# Mutating a nanobody against holo-[acyl-carrier-protein] synthase

Our target is holo-[acyl-carrier-protein] synthase from the Terrabacteria group: MIKGIGIDICQISRMSLDLYKKILTHEEILLYNDLKHEQRKKEFLAGRFSAKEAIYKALSALEKDIYMQDIVILYDDKNKPYVSKPIYKDKHIWISISHEKEYAIAQAIVESIEK

Our starting binder is a nanobody of 121 residues: QVQLQESGGGLVQAGGSLRLSCAASGRIFSGRSAGWYRQAPGKERELVATINADGDTDYADSVRGRFTIARDNAKNTVYLQMNSLNPEDTAVYYCNAVRSNEETGRFRYYWGQGTQVTVSS

Computed backbone of the complex, before any changes:
Amino acid sequence: MIKGIGIDICQISRMSLDLYKKILTHEEILLYNDLKHEQRKKEFLAGRFSAKEAIYKALSALEKDIYMQDIVILYDDKNKPYVSKPIYKDKHIWISISHEKEYAIAQAIVESIEK
Amino acid sequence: QVQLQESGGGLVQAGGSLRLSCAASGRIFSGRSAGWYRQAPGKERELVATINADGDTDYADSVRGRFTIARDNAKNTVYLQMNSLNPEDTAVYYCNAVRSNEETGRFRYYWGQGTQVTVSS
């Protein structure tokens, strides 16, 4: 059963590289640190910002105090982005992130987990 | 395939120092990012230190000022110098590298097997 849905769109040029410590956790900074080009760094930050905003919106009826630093997004063994934290016993957070030259967009779906 | 191998762990008294090394079987660290994680029993793995492609470093607050990450490109090795150790630093320490493919946007993770650090009071 779907318990929540969120979407967020972010203009990539809006991202200042100075924001990376506010948006990213230490685990995500490892991903960020291997990017060399400024445009790729901005795309990554915009994707993470939009994804974490989408997660917040999807959780808003269920979790009231969730912040950027509470959320960790990594890549699985198929190179798909996934939410590594937070982890719940009774629900799962699905995400998808896409970007084009000017914008990053992300969607989050919170689904209940049965036994 | 690329293999990461940590060494330099052991038992040390509080206030002591250790230097961890992470050697790679390929040219994975030359001019690229790396990091150190640690995991104490019953706790989640936490990031300890990072070094980026430009050589800039960052640290977890709990180790800042005590630990230093360094990279030796010629030896394809990353180091973690740990000073002023306390019992709360006891953990298995893992080195890590993350590599991006700019054409596909994909990331690949490389982890070592870990080295035990034990700090006695």

The site on the target combines a helical surface, including His26, Leu30, Leu31, Asp34 and Phe44, with a loop around Lys36 and strand residues such as Tyr75 and Asn79. The nanobody approaches it with its binding loops, CDR1 to CDR3, and part of its framework. Numbering is sequential along each chain.

Every structure and effect you will meet comes from computation, with nothing measured experimentally. We compare each candidate with the working design, the best one up to that point.

## Arg108Lys

We begin with Arg108Lys in CDR3, which is predicted to be tolerated. Neither side chain makes a lasting contact with the target. The binder's neighbouring Tyr109 loses touch with target Tyr75, with little net effect, and we keep the starting design.

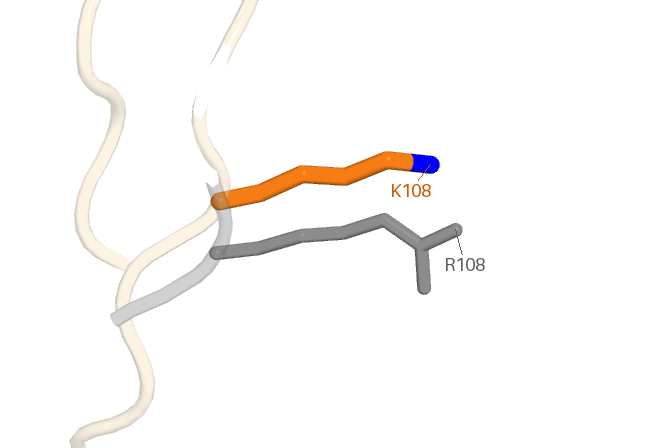
Binder mutation Arg108Lys, with the old side chain gray and the new one orange; no target residue, blue in these close-ups, is near enough to be drawn. Each close-up shows one of several predicted models, with close polar atoms joined by dashes; the text counts only contacts that most of the models share.

## Arg99Leu/Arg106Asp

With Arg99Leu/Arg106Asp, both in CDR3, computed binding goes down. Arg99 forms a salt bridge with target Asp34, which leucine cannot do, and Arg106 rests against target Asn79. The candidate cannot be placed reliably, so we have no new contacts to inspect, and either mutation could be responsible.

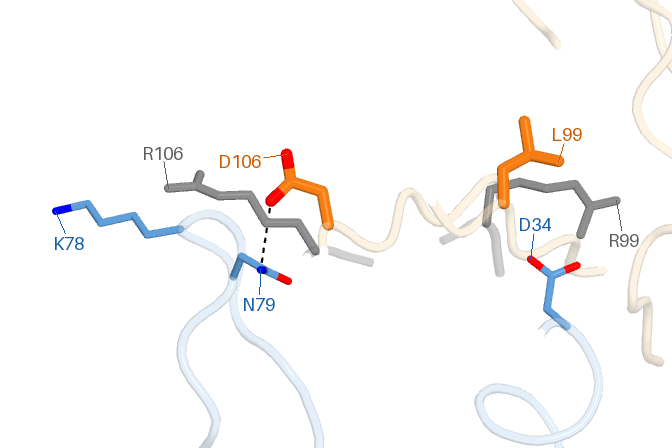
Arg99Leu/Arg106Asp beside target Asp34, Lys78 and Asn79.

## Tyr59Leu/Tyr109Phe

Tyr59Leu/Tyr109Phe is predicted to be damaging. Tyr59 in CDR2 only grazes target His26, while Tyr109 in CDR3 lies against target Leu31 and Tyr75 and hydrogen-bonds to the latter's backbone. Phenylalanine lacks the hydroxyl, but with paired mutations and an uncertain structure, we cannot blame that loss.

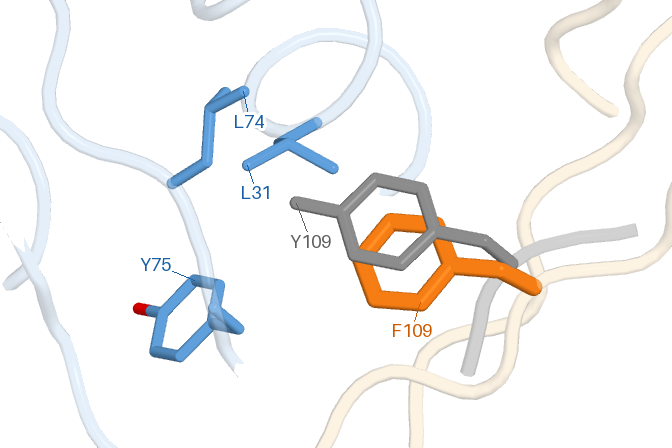
Tyr109Phe beside target Leu31, Leu74 and Tyr75.

## Asn96Asp/Tyr109Asn

The modelled interface deteriorates with Asn96Asp/Tyr109Asn, and no dependable arrangement emerges. Asn96, at the base of CDR3, brushes target Leu30, and Tyr109 covers target Leu31. A charge near one leucine and a small polar group near the other could each suit this greasy surface poorly.

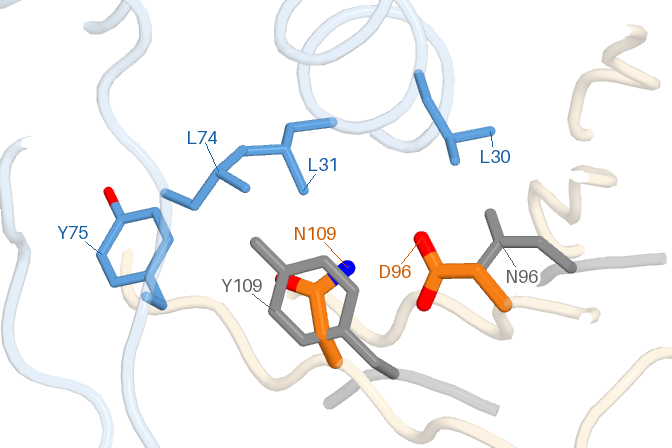
Asn96Asp/Tyr109Asn beside target Leu30, Leu31, Leu74 and Tyr75.

## Asn52Ser/Asp58Tyr

The CDR2 pair Asn52Ser/Asp58Tyr is predicted to be advantageous. Ser52 keeps asparagine's contact with target Asn33. Asp58 hardly reaches target Lys21, whereas Tyr58 settles against target His26. Elsewhere, binder Ser33 gains a hydrogen bond to the backbone of target Leu30, and binder Glu102 picks up target Leu35 and Arg40.

The added aromatic contact is an appealing explanation, although the mutations arrive together. We carry both into the working design.

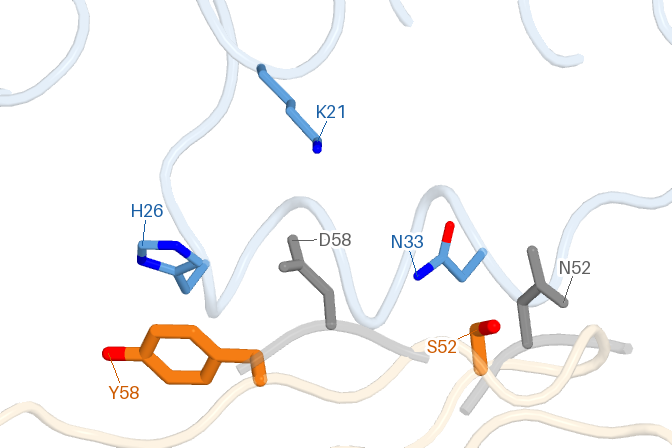
Asn52Ser/Asp58Tyr beside target Lys21, His26 and Asn33.

## Ser33Ala

With Ser33Ala in CDR1, the nanobody is predicted to bind more weakly. Ser33 touches target Asn33 and hydrogen-bonds to the backbone of target Leu30. The alanine version gives no trustworthy structure, but since only a hydroxyl has gone, we can infer that this group helps seat the loop.

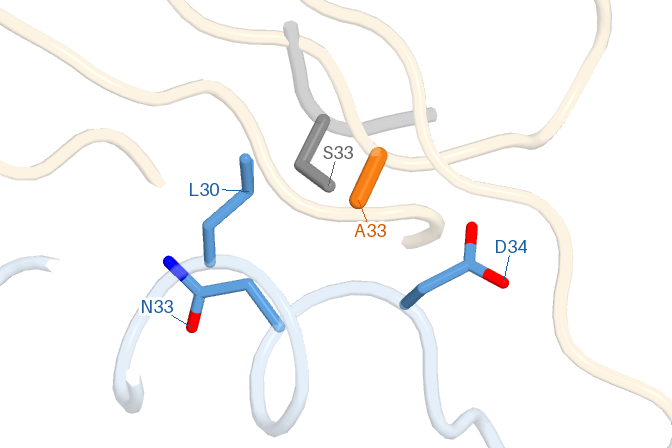
Ser33Ala beside target Leu30, Asn33 and Asp34.

## Ser33Ala/Arg108Lys

For Ser33Ala/Arg108Lys, computed binding falls. Ala33 fits against target Asn33 and Asp34, but the hydrogen bond to Leu30 is gone, and binder position 108 still makes no stable contact. Binder Leu47, Glu102 and Tyr109 also lose interactions. Given what each mutation does alone, alanine is the likelier cause.

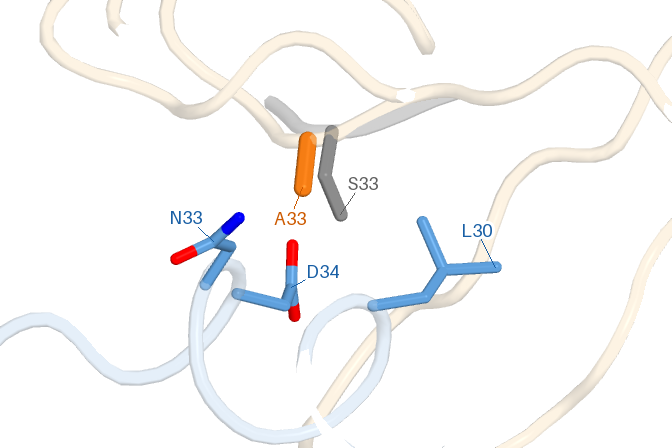
Ser33Ala with target Leu30, Asn33 and Asp34.

## Arg32His/Val98Gly

Arg32His/Val98Gly is predicted to be severely damaging, and its position on the target is unresolved. Arg32 in CDR1 forms a salt bridge with target Asp34, though it also sits near the positive Lys36. Val98 in CDR3 nestles against target Leu30 and Leu31. Histidine is mostly uncharged and glycine has no side chain, so the pair may sacrifice both charge pairing and hydrophobic contact.

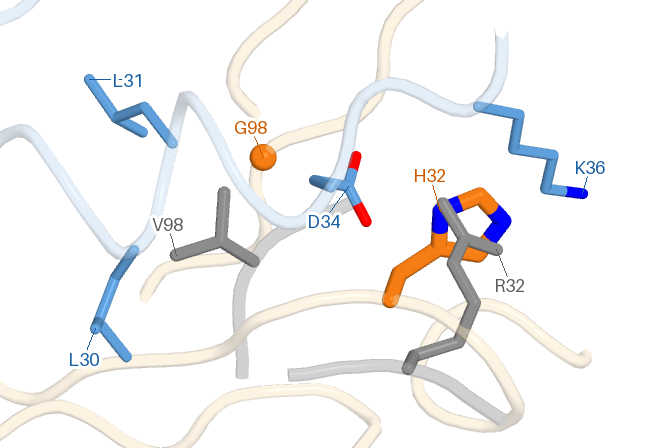
Arg32His/Val98Gly beside target Leu30, Leu31, Asp34 and Lys36.

## Arg32Asp/Glu102Tyr

Computed binding drops sharply with Arg32Asp/Glu102Tyr. Aspartate would put a negative charge near target Asp34. Glu102 in CDR3 runs along target Leu35, Lys36, His37 and Arg40, making hydrogen bonds that a bulky ring might disrupt. Without a reliable model, both explanations remain open.

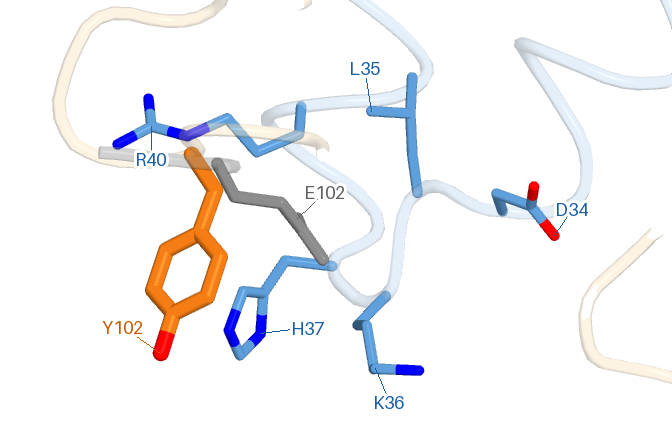
Glu102Tyr beside target Asp34, Leu35, Lys36, His37 and Arg40.

## Arg32Lys/Tyr58Asp

Arg32Lys/Tyr58Asp is predicted to bind more weakly, with no convincing placement. Lysine preserves the charge that pairs with target Asp34, while the return to Asp58 removes the ring lying on target His26. The result fits a useful role for Tyr58, but does not isolate it.

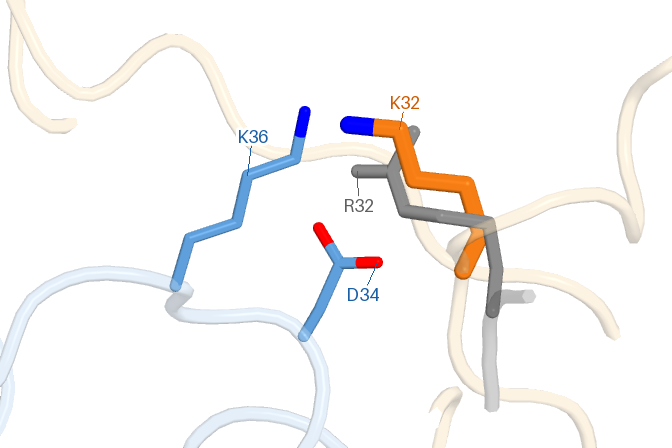
Arg32Lys beside target Asp34 and Lys36.

## Arg32Gly/Phe107Trp

With Arg32Gly/Phe107Trp, the modelled interface deteriorates greatly. Glycine cannot form the salt bridge to target Asp34. Phe107 in CDR3 occupies a hydrophobic patch of target Leu31, Leu35, Phe44 and Tyr75, with a backbone hydrogen bond to Asn79. The structure is too uncertain to tell us how the larger tryptophan fits.

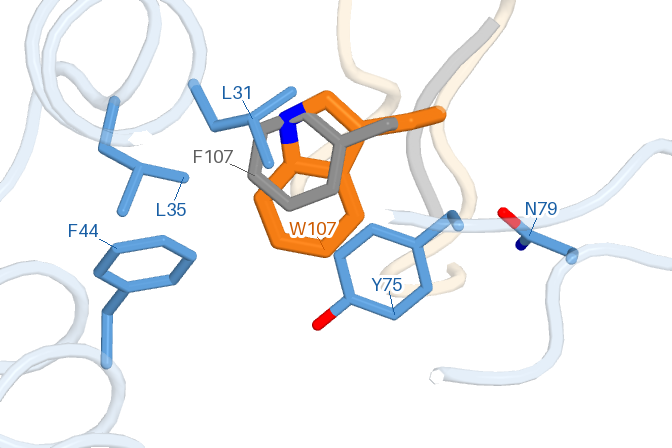
Phe107Trp among target Leu31, Leu35, Phe44, Tyr75 and Asn79.

## Thr50Phe

Thr50Phe in CDR2 leaves computed binding about level. Threonine touches target Leu30, and phenylalanine extends that contact to His26. However, binder Ser33 loses its hydrogen bond to the Leu30 backbone, which may cancel the gain. We keep Thr50.

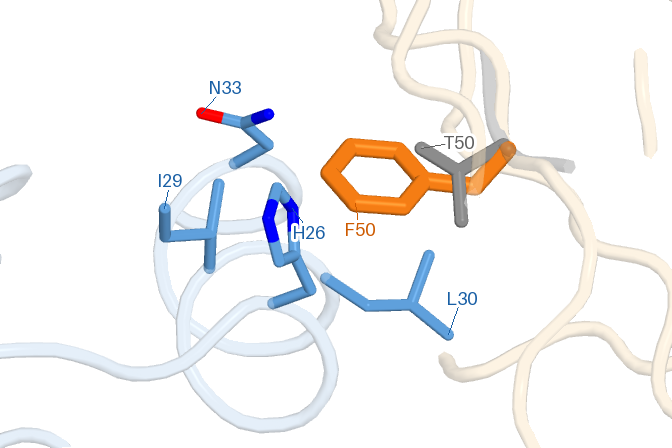
Thr50Phe beside target His26, Ile29, Leu30 and Asn33.

## Tyr109Leu

With Tyr109Leu, computed binding goes up. Leucine keeps the contacts with target Leu31 and Tyr75 while giving up the hydrogen bond. Binder Ser33 gains contacts with target Leu30 and Asp34, and framework Arg45 makes a backbone hydrogen bond to target Lys85, although binder Arg106 and Phe107 let go of target Asn79.

So the tyrosine hydroxyl is dispensable here, and a compact hydrophobic side chain may let the nanobody settle better. Leu109 joins the working design.

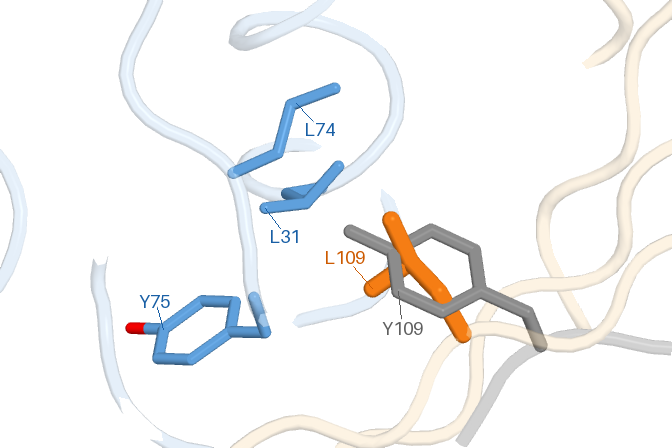
Tyr109Leu beside target Leu31, Leu74 and Tyr75.

## Ala34Tyr/Phe107Val

Ala34Tyr/Phe107Val is predicted to bind far more weakly and yields no credible complex. Binder Ala34 in CDR1 just skims target Leu30, and tyrosine may be too large there. Valine, meanwhile, probably cannot span the patch that Phe107 fills between target Leu31, Leu35, Phe44 and Tyr75. We cannot separate the effects.

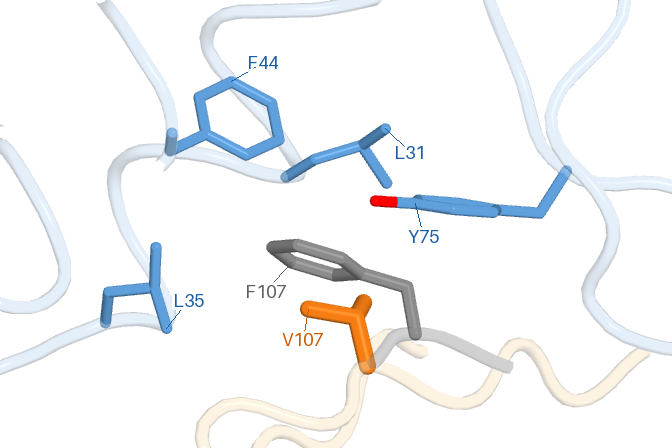
Phe107Val among target Leu31, Leu35, Phe44 and Tyr75.

## Ser100Gly/Phe107Trp

The modelled interface deteriorates with Ser100Gly/Phe107Trp. Ser100 in CDR3 grips target Asp34 through hydrogen bonds, whereas glycine scarcely meets it. Trp107 retains the hydrophobic contacts and adds its own hydrogen bond to Asp34.

The nanobody also shifts: framework Tyr37 moves from target Glu27 to His26, and binder Ser33 loses its bond to the Asp34 backbone. Losing serine's grip is a plausible cause, but the larger ring may contribute.

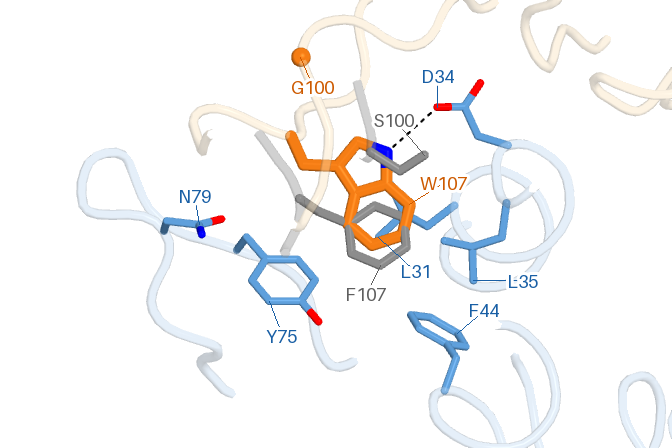
Ser100Gly/Phe107Trp beside target Leu31, Asp34, Leu35, Phe44, Tyr75 and Asn79.

## Arg99Glu/Arg108Lys

With Arg99Glu/Arg108Lys, the nanobody is predicted to bind more tightly. By now, Arg99 has lost its original salt bridge and only grazes target Asp34, as does Glu99. Arg108 has come to rest on target Asn79, and Lys108 does the same. These contacts do not explain the gain. Both mutations enter the working design.

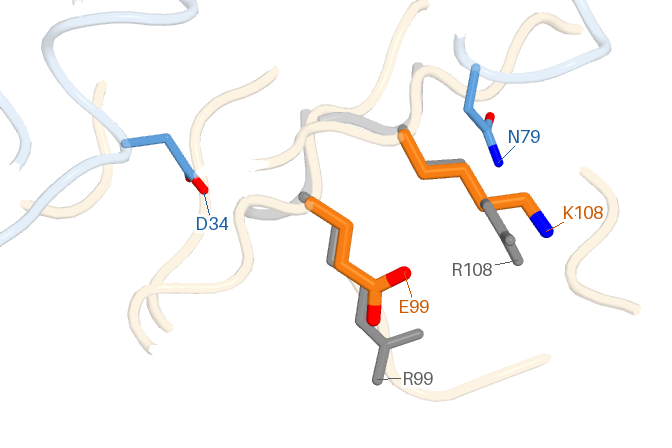
Arg99Glu/Arg108Lys beside target Asp34 and Asn79.

## Arg32His/Gly105Leu

Arg32His/Gly105Leu is predicted to be tolerated, with no clear gain, so the working design stands. His32 replaces the salt bridge to target Asp34 with a hydrogen bond and close contact. In CDR3, Gly105 hardly touches target Arg40, while Leu105 reaches target Leu35, Arg40, Glu43, Phe44 and His99. Binder Glu102 gains contact with Arg40 as Glu103 loses its backbone bond there.

Histidine can thus serve in this setting, which casts suspicion on Val98Gly in the earlier pair.

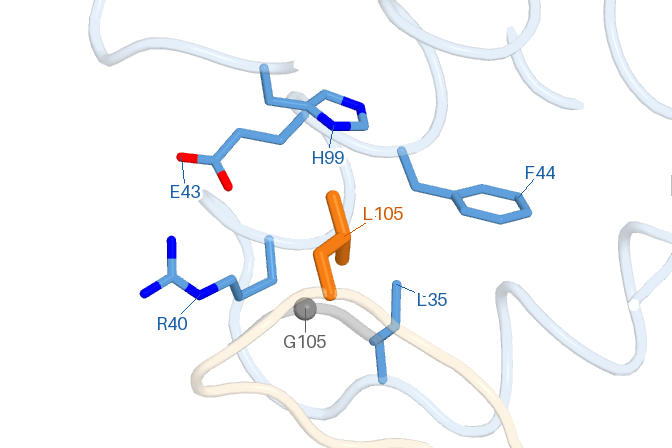
Gly105Leu beside target Leu35, Arg40, Glu43, Phe44 and His99.

## Ser33Ala

On the current working design, Ser33Ala makes computed binding plunge, and the complex cannot be modelled with confidence. Ser33 now lies against target Leu30 and Asp34 and hydrogen-bonds to both backbones. The penalty is larger than before, perhaps because the interface has come to depend more on this serine.

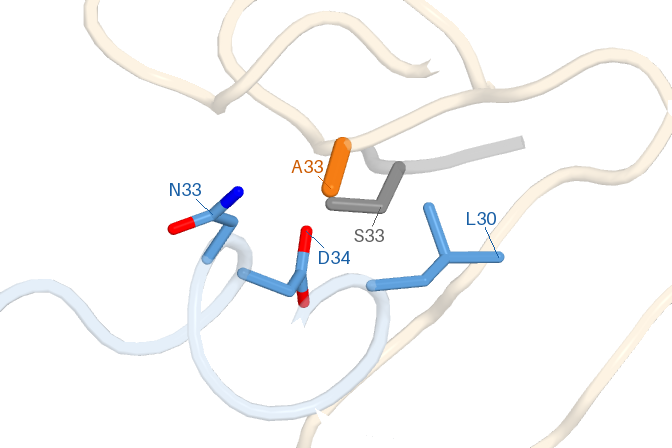
Ser33Ala next to target Leu30, Asn33 and Asp34.

## Gly31Asp/Gly105Leu

Gly31Asp/Gly105Leu leaves the modelled interface about as good as it was. Asp31 in CDR1 keeps glycine's backbone hydrogen bond to target Lys36 without adding a salt bridge. Leu105 again spreads across target Leu35, Arg40, Glu43, Phe44 and His99, and binder Glu102 gains contact with Arg40. Extra contact need not bring a predicted benefit, and we adopt neither mutation.

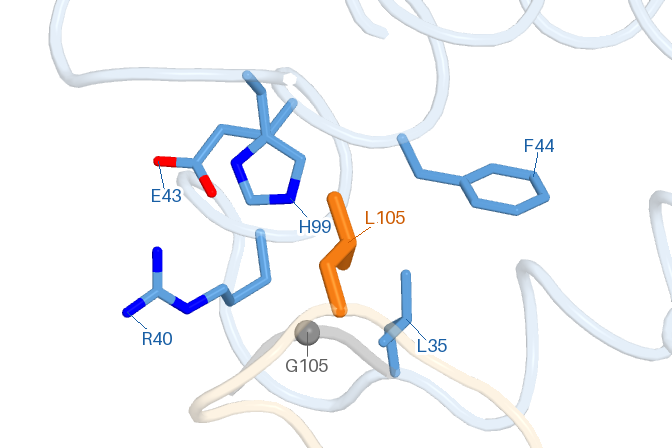
Gly105Leu with target Leu35, Arg40, Glu43, Phe44 and His99.

## The resulting design

Our best design carries Asn52Ser/Asp58Tyr/Arg99Glu/Arg108Lys/Tyr109Leu. It is predicted to bind far more tightly than the start, though its modelled interface is only moderately certain.

Here is its sequence: QVQLQESGGGLVQAGGSLRLSCAASGRIFSGRSAGWYRQAPGKERELVATISADGDTYYADSVRGRFTIARDNAKNTVYLQMNSLNPEDTAVYYCNAVESNEETGRFKLYWGQGTQVTVSS

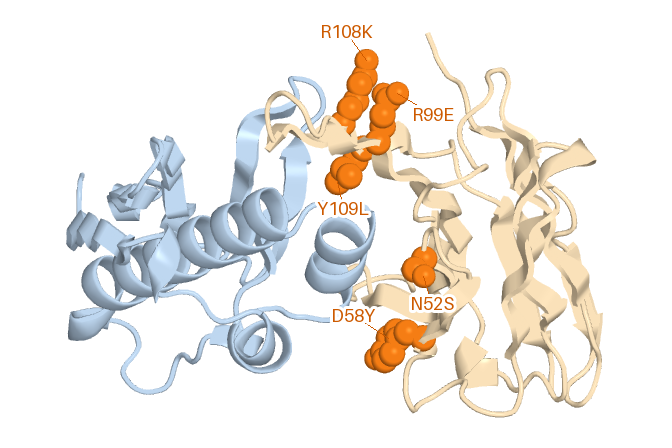
The whole final complex, with the target pale blue, the binder pale orange and the side chains that differ from the start as orange spheres.

## What this target wants

The predictions favor hydrophobic cover for target Leu30, Leu31, Leu35, Phe44 and Tyr75, supplied by binder Val98, Phe107 and Leu109. Leucine's advantage over tyrosine at 109 is shown by a single mutation. Support for valine and phenylalanine comes from their contacts and from paired mutations, as does that for Tyr58 against target His26.

Around target Asp34, they favor hydrogen-bonding partners: above all binder Ser33, probably Ser100, and arginine at 32, where histidine can also be tolerated. Binder Glu102 appears well suited to the target loop at Lys36 and His37.

The clearest thing to avoid is removing the Ser33 hydroxyl. Shrinking binder Val98 or Phe107, or putting a negative charge at 32, also looks risky, though each is tested only in a pair. Added bulk at binder positions 50 and 105 makes more contact without a clear predicted gain.